The target is the tRNA(fMet)-specific endonuclease VapC from Methanomicrobia, and the design is an 86-residue minibinder.

Target sequence: MKSYKPMVAVDTSAIVKWFKIEENRESALKLRSWTEEGEITLVISAILPSECARGLKKAGWENKEIYEALDLLDRITNLCAIDLIPVDRLVVKSAQALVVEQNLYSADAIHAATAILTGSDFFVSSDAHHTKKSLEEYMENKGVKVLKLSEIERIEEE

Starting binder sequence: ELTKDQKINGILALLAEKLVDKYSKEEAKEIVKETHKELKGYSSEELDKYAKENFPDVDKSTFRVAALFFGGPSIFSVLKYIELLS

Folding the sequences together gives this model.
Amino acid sequence: MKSYKPMVAVDTSAIVKWFKIEENRESALKLRSWTEEGEITLVISAILPSECARGLKKAGWENKEIYEALDLLDRITNLCAIDLIPVDRLVVKSAQALVVEQNLYSADAIHAATAILTGSDFFVSSDAHHTKKSLEEYMENKGVKVLKLSEIERIEEE
Amino acid sequence: ELTKDQKINGILALLAEKLVDKYSKEEAKEIVKETHKELKGYSSEELDKYAKENFPDVDKSTFRVAALFFGGPSIFSVLKYIELLS
Repeated sequence: MKSYKPMVAVDTSAIVKWFKIEENRESALKLRSWTEEGEITLVISAILPSECARGLKKAGWENKEIYEALDLLDRITNLCAIDLIPVDRLVVKSAQALVVEQNLYSADAIHAATAILTGSDFFVSSDAHHTKKSLEEYMENKGVKVLKLSEIERIEEE
Repeated sequence: ELTKDQKINGILALLAEKLVDKYSKEEAKEIVKETHKELKGYSSEELDKYAKENFPDVDKSTFRVAALFFGGPSIFSVLKYIELLS
């Protein structure tokens, strides 16, 4: 029996596709399926649900719909192998370094810092257009492989 | 507008929540599979009627979000949800 399974950190751009019909939604649903089946541990920052709410608001969802989506997200987080990571002082300090060194928006830096500090094996973002080679190298030097949402099949190759 | 598959799986998710209070997870899964076979033959309008008649206390927004979250051609997410609820 395996005592270890991959830890996969994700940002909000990946998870919001659980609710929205968008490009690469199939890959986002596959991450959820792997999490539900116990094949991976999903790692998310505590800011992620609030960012999801903003993303659905910008997509024109009614307030009641957004609250229902947040309730479902909370249920799945509590029922599956999903680690919800608080934004404590250690995460903040790591994120500050990323903002300075990699020119990231604060929220993006929090997601990357969360991946690094949890020792996640992978960091998956559908916002790959903003994932620079320099950030990818920085995170790999910290032991975190950066993947686009469209590339998640590579998780199985390990 | 929700697709038929989204409506079907939304209905099945709402049904799953009721079933786990009354049946074992194995029984609940079988009921969901049987209901899925029945609902595949329904029109979109018949699915709306089914939802209203069988879940009268569930408002439209709750149903819509469930349909989007669980929606797809496969019922696997609903069957997994039963395991997680049990």

The site is mostly helical. On the target, nonpolar residues such as W18, F19, I21, W61, L72, I76 and L79 lie among charged ones, including R32, E36, E37, K64, E65, E68 and R75. The binder meets them chiefly with helices 4 and 5.

All structures are modelled, and every effect on binding described here comes from computation rather than experiment. Each step makes one edit to the baseline, the best design up to that point.

## Step 1: T62->Q

Binder T62, in helix 4, hydrogen-bonds to target E68 and rests against it. Replacing it with glutamine is predicted to be neutral. Q62 still touches E68 but makes no hydrogen bond, and binder S77 loses its bond to target R32. Neither bond appears essential, and the baseline keeps threonine.

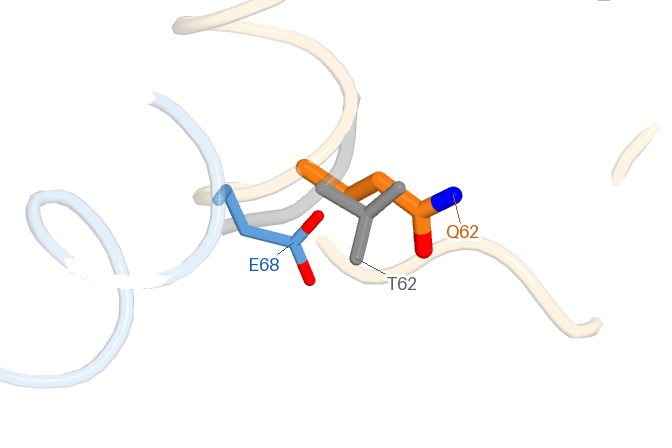
T62->Q beside target E68, with the old side chain in gray, the new one in orange and target residues in blue. Each close-up shows one of several predicted models, with close polar atoms joined by dashes; some don't hold up in repeat predictions, and the text doesn't count them.

## Step 2: L68->R

Arginine replaces binder L68, a helix 4 residue that lies against target I21 and W61 and shares a backbone hydrogen bond with target R25. The predicted effect is negative, so leucine stays. The model cannot place this variant reliably, leaving its contacts unknown. A charged group probably suits this nonpolar patch poorly, especially near another arginine.

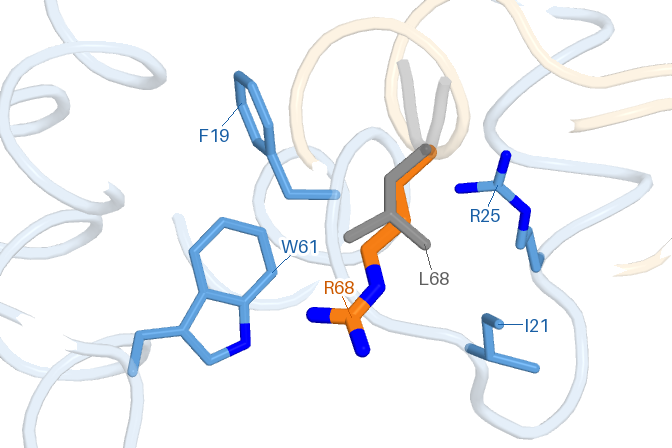
L68->R with target F19, I21, R25 and W61.

## Step 3: V65->Y

Binder V65, also in helix 4, sits against target E65, E68 and A69. With tyrosine here, predicted binding is greatly reduced, and the edit is dropped. No dependable bound arrangement emerges. Valine lies close to the target helix, and a large aromatic ring likely has too little room.

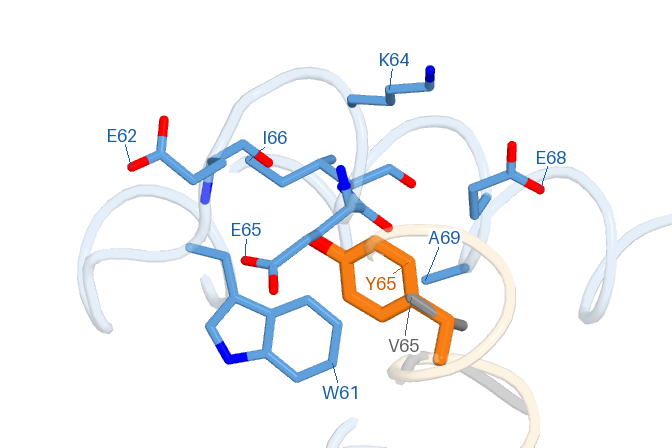
V65->Y, laid onto the baseline's pose, with target residues including W61, E65, E68 and A69.

## Step 4: D59->S

The binder's loop residue D59 touches target K64 and forms a salt bridge with it, but also lies near the like-charged target E68. The change to serine is predicted to be harmless, though it brings no gain. S59 makes no lasting contact with the target. Elsewhere, binder S77 switches its hydrogen bond from target R32 to E36, and binder L84 leaves target C80. Losing an attraction and a repulsion together may roughly cancel out. The baseline retains aspartate.

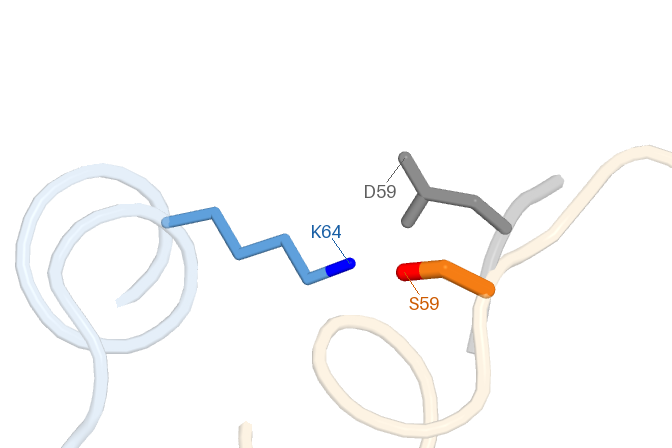
D59->S near target K64.

## Step 5: Y81->F

This edit removes the hydroxyl from binder Y81, which hydrogen-bonds from helix 5 to target R75. Predicted binding is essentially unchanged. F81 leans against R75 instead, and nearby packing is reshuffled: for example, binder F70 reaches target L72 while binder F69 loses target W18. Ring contact seems able to stand in for the hydrogen bond, but the edit is not adopted.

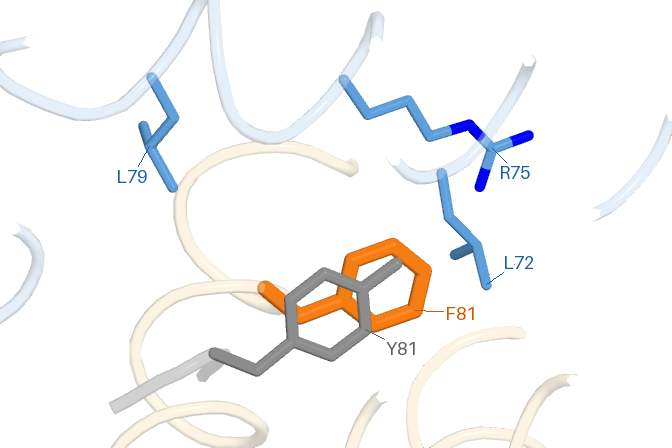
Y81->F with target L72, R75 and L79.

## Step 6: S61->A

Binder S61, in helix 4, contacts target K64. Alanine at this position is predicted to be beneficial, and it enters the baseline. A61 touches both K64 and E65 of the target, and binder D59 no longer sits close to target E68. Alanine favors helices more than serine does and has no hydroxyl to strip of water, so it may seat this helix better against the aliphatic parts of the target's side chains.

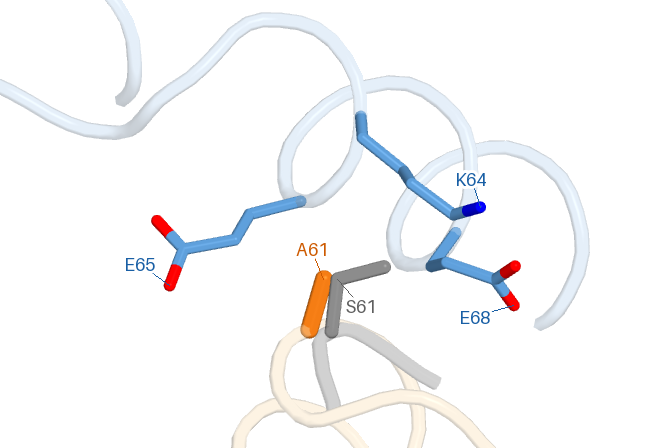
S61->A with target K64, E65 and E68.

## Step 7: L68->R

Arginine is now tried at binder position 68 with A61 present. The leucine it replaces still contacts target I21 and W61 and shares the backbone bond with R25. The edit is predicted to impair binding and is discarded. R68 keeps the backbone bond and the contact with W61, but loses I21. Binder T62 and S77 also lose contacts, although binder L84 gains one with target E36. Together with step 2, this suggests that the patch prefers leucine's compact nonpolar surface to a long, charged chain.

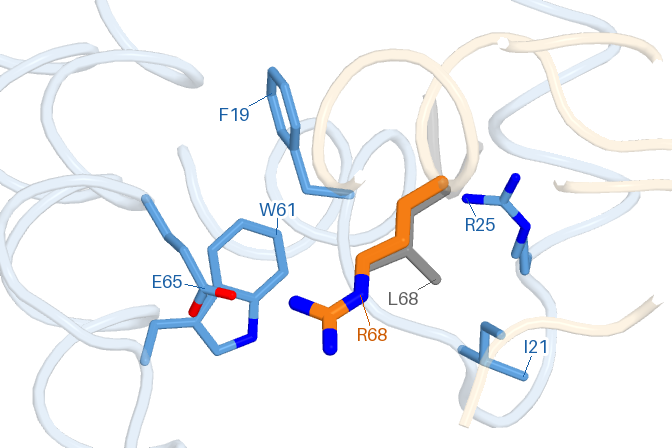
L68->R with target F19, I21, R25, W61 and E65.

## Step 8: K80->P

Binder K80, in helix 5, lies along target E36 and E37 and hydrogen-bonds to the backbone of E36. Substituting proline is predicted to be deleterious, and the baseline keeps lysine. The variant's position on the target is too uncertain for contacts to be read. Proline removes a positive charge beside acidic residues and may also distort the helix.

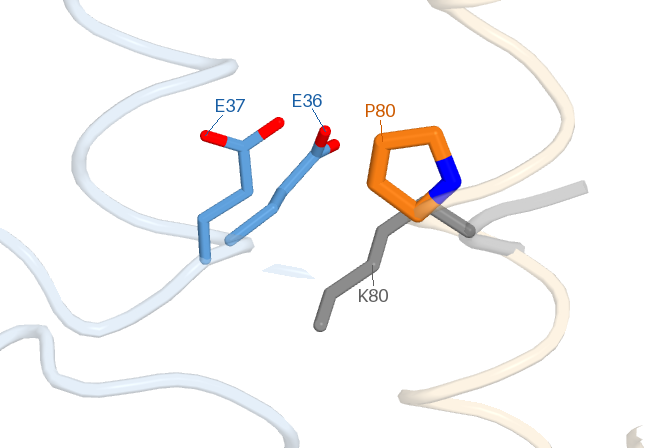
K80->P beside target E36 and E37.

## Step 9: R64->Y

Tyrosine takes the place of binder R64, which forms a salt bridge from helix 4 to target E65. Predicted binding is reduced, so the edit is set aside. Y64 only grazes E65, and binder S77 loses its hydrogen bond to target R32. The likely cost is the charge pair, for which a neutral ring offers little in return.

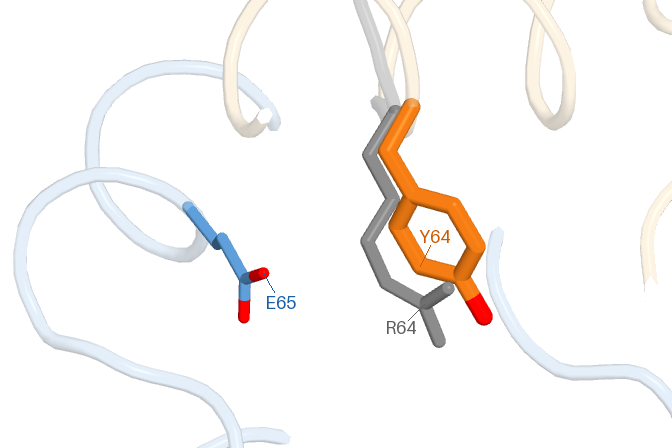
R64->Y near target E65.

## Step 10: K80->I

Binder K80, with its contacts to target E36 and E37 and its bond to the E36 backbone, is changed to isoleucine. The predicted effect is negative, and lysine remains. I80 touches E36 but loses both E37 and the hydrogen bond, while binder S77 again parts from target R32. Isoleucine fits a helix better than proline does, which points to the missing amine as a problem common to both edits.

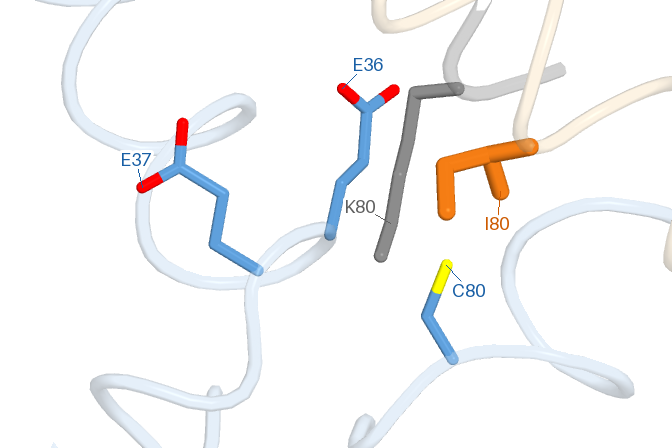
K80->I with target E36, E37 and C80.

## Step 11: F76->H

Binder F76, in helix 5, rests its ring on target E37. Exchanging it for histidine is predicted to improve binding, and the edit is carried forward. H76 hydrogen-bonds to E37, and binder K80 gains a salt bridge to the same glutamate. Binder S77 loses its bond to target R32, and binder D59 returns to the vicinity of target E68. A ring that can donate a hydrogen bond is probably a better partner for a carboxylate than a purely nonpolar one, enough to outweigh these changes.

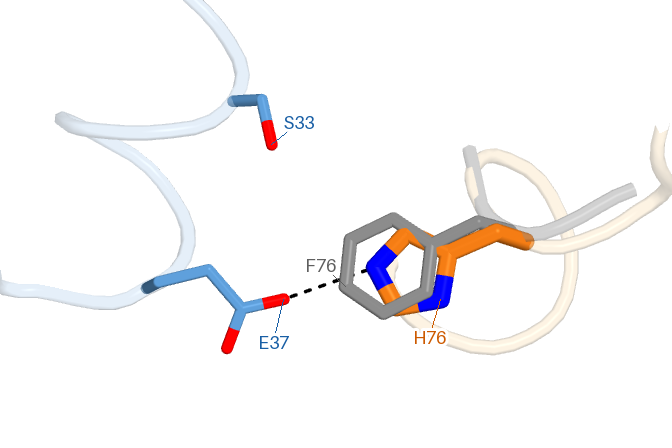
F76->H with target S33 and E37.

## Step 12: I8->T

Binder I8, in helix 1, has no persistent contact with the target. Threonine here is predicted to be neutral. T8 likewise stays clear of the target, which plausibly explains the lack of effect. The baseline is left as it is.

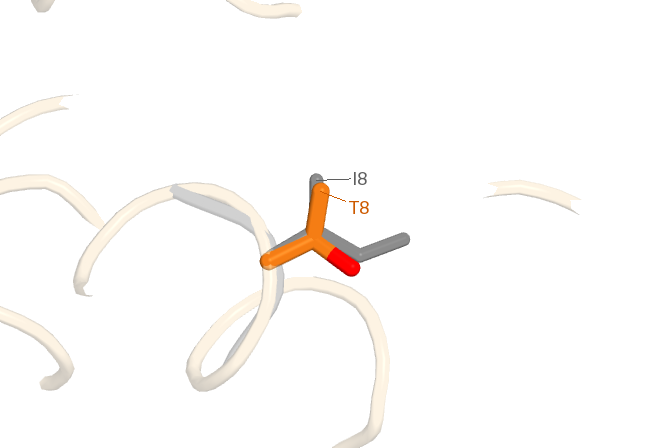
I8->T, with no target residue close enough to be drawn.

## Step 13: E17->Q

Glutamine replaces binder E17, which reaches from helix 1 to form a salt bridge with target R75. Predicted binding stays about the same. Q17 hydrogen-bonds to R75, suggesting that a neutral polar partner serves about as well as a charged one. Glutamate is retained.

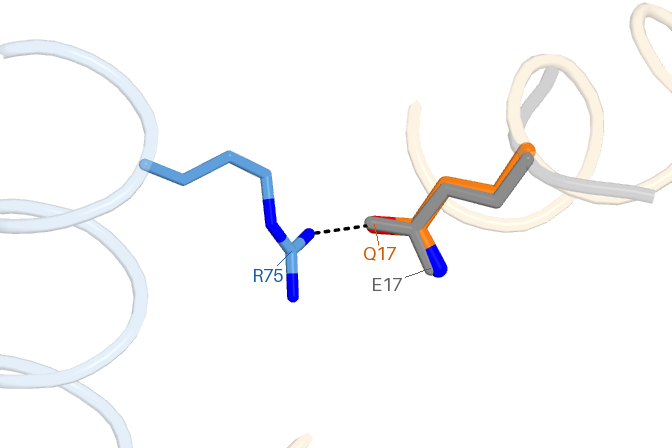
E17->Q beside target R75.

## Step 14: F70->W

In the current baseline, binder F70 in helix 4 touches target L72. Enlarging it to tryptophan is predicted to be helpful, and W70 joins the baseline. The new ring lies against target I76 rather than L72. In helix 5, binder S77 gains a hydrogen bond to target E36 and binder Y81 gains contact with target L79, while binder L84 loses target C80. The larger ring may fill this nonpolar region better and let helix 5 settle more favorably.

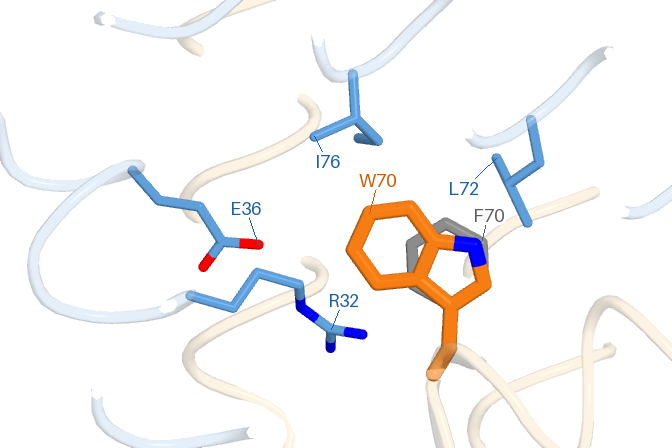
F70->W with target R32, E36, L72 and I76.

## Step 15: V65->I

Binder V65 now contacts target F19 as well as E65, E68 and A69. Isoleucine, only one carbon larger, is predicted to be very harmful and is rejected. I65 keeps all these contacts and adds target W61, so the contacts alone do not explain the result. Taken with the tyrosine variant, it suggests a tight space in which extra bulk strains the fit.

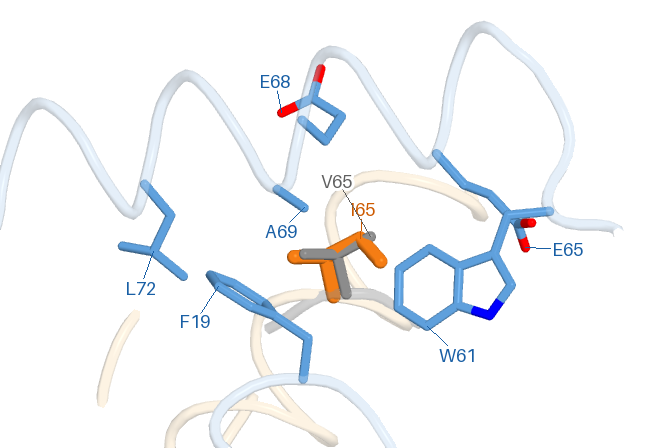
V65->I with target F19, W61, E65, E68, A69 and L72.

## Step 16: K80->F

Phenylalanine replaces binder K80, which at this point lies against target E36 and E37 and forms a salt bridge with E37. The predicted effect is strongly negative, and the edit is not kept. F80 touches both glutamates but cannot pair with their charge. In helix 4, binder A61 loses target E65 and binder V65 loses target F19, though binder D59 moves away from the like-charged target E68. As with proline and isoleucine, a nonpolar side chain seems a poor substitute for lysine at this acidic patch.

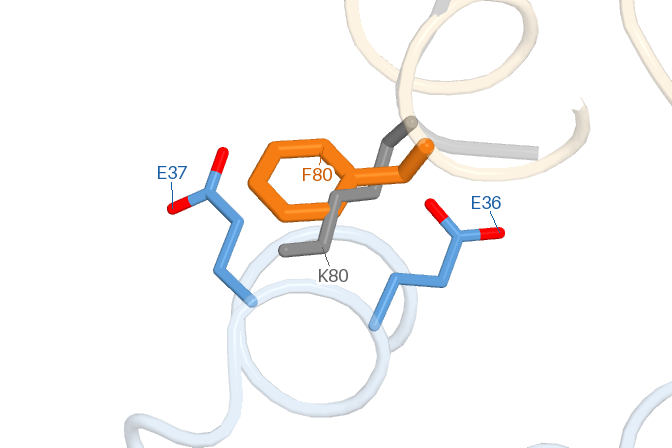
K80->F beside target E36 and E37.

## The final design

The best design combines S61->A, F76->H and F70->W. Its predicted binding is greatly improved over the start, and its interface is modelled with confidence.

Final binder sequence: ELTKDQKINGILALLAEKLVDKYSKEEAKEIVKETHKELKGYSSEELDKYAKENFPDVDKATFRVAALFWGGPSIHSVLKYIELLS

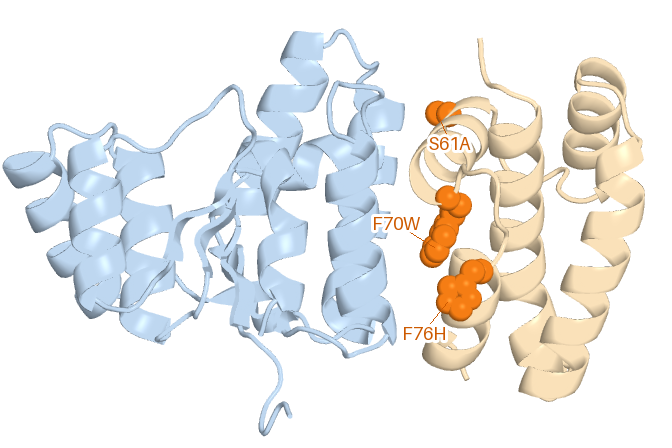
The whole final complex, with the target in pale blue, the binder in pale orange and the side chains that differ from the start as orange spheres.

## What the target wants from a binder

The predictions favor a closely fitted, largely nonpolar face on binder helix 4. This means alanine at 61 against target K64 and E65, valine and nothing bulkier at 65, leucine at 68 against target I21 and W61, and tryptophan at 70 against target I76. Binder F69 spans target W18, F19, R32, L72 and I76 and looks central, although no edit tests it.

Around this core, the predictions favor positive or hydrogen-bonding partners for the target's glutamates: binder R64 for E65, H76 for E37, and K80 for E36 and E37. Binder positions 17, 59, 62 and 81 tolerate the modest substitutions tried, so not every salt bridge or hydrogen bond appears necessary. The changes to avoid, by these predictions, are added bulk at binder position 65, arginine at 68, and trading the positive charges at 64 and 80 for aromatic or nonpolar side chains.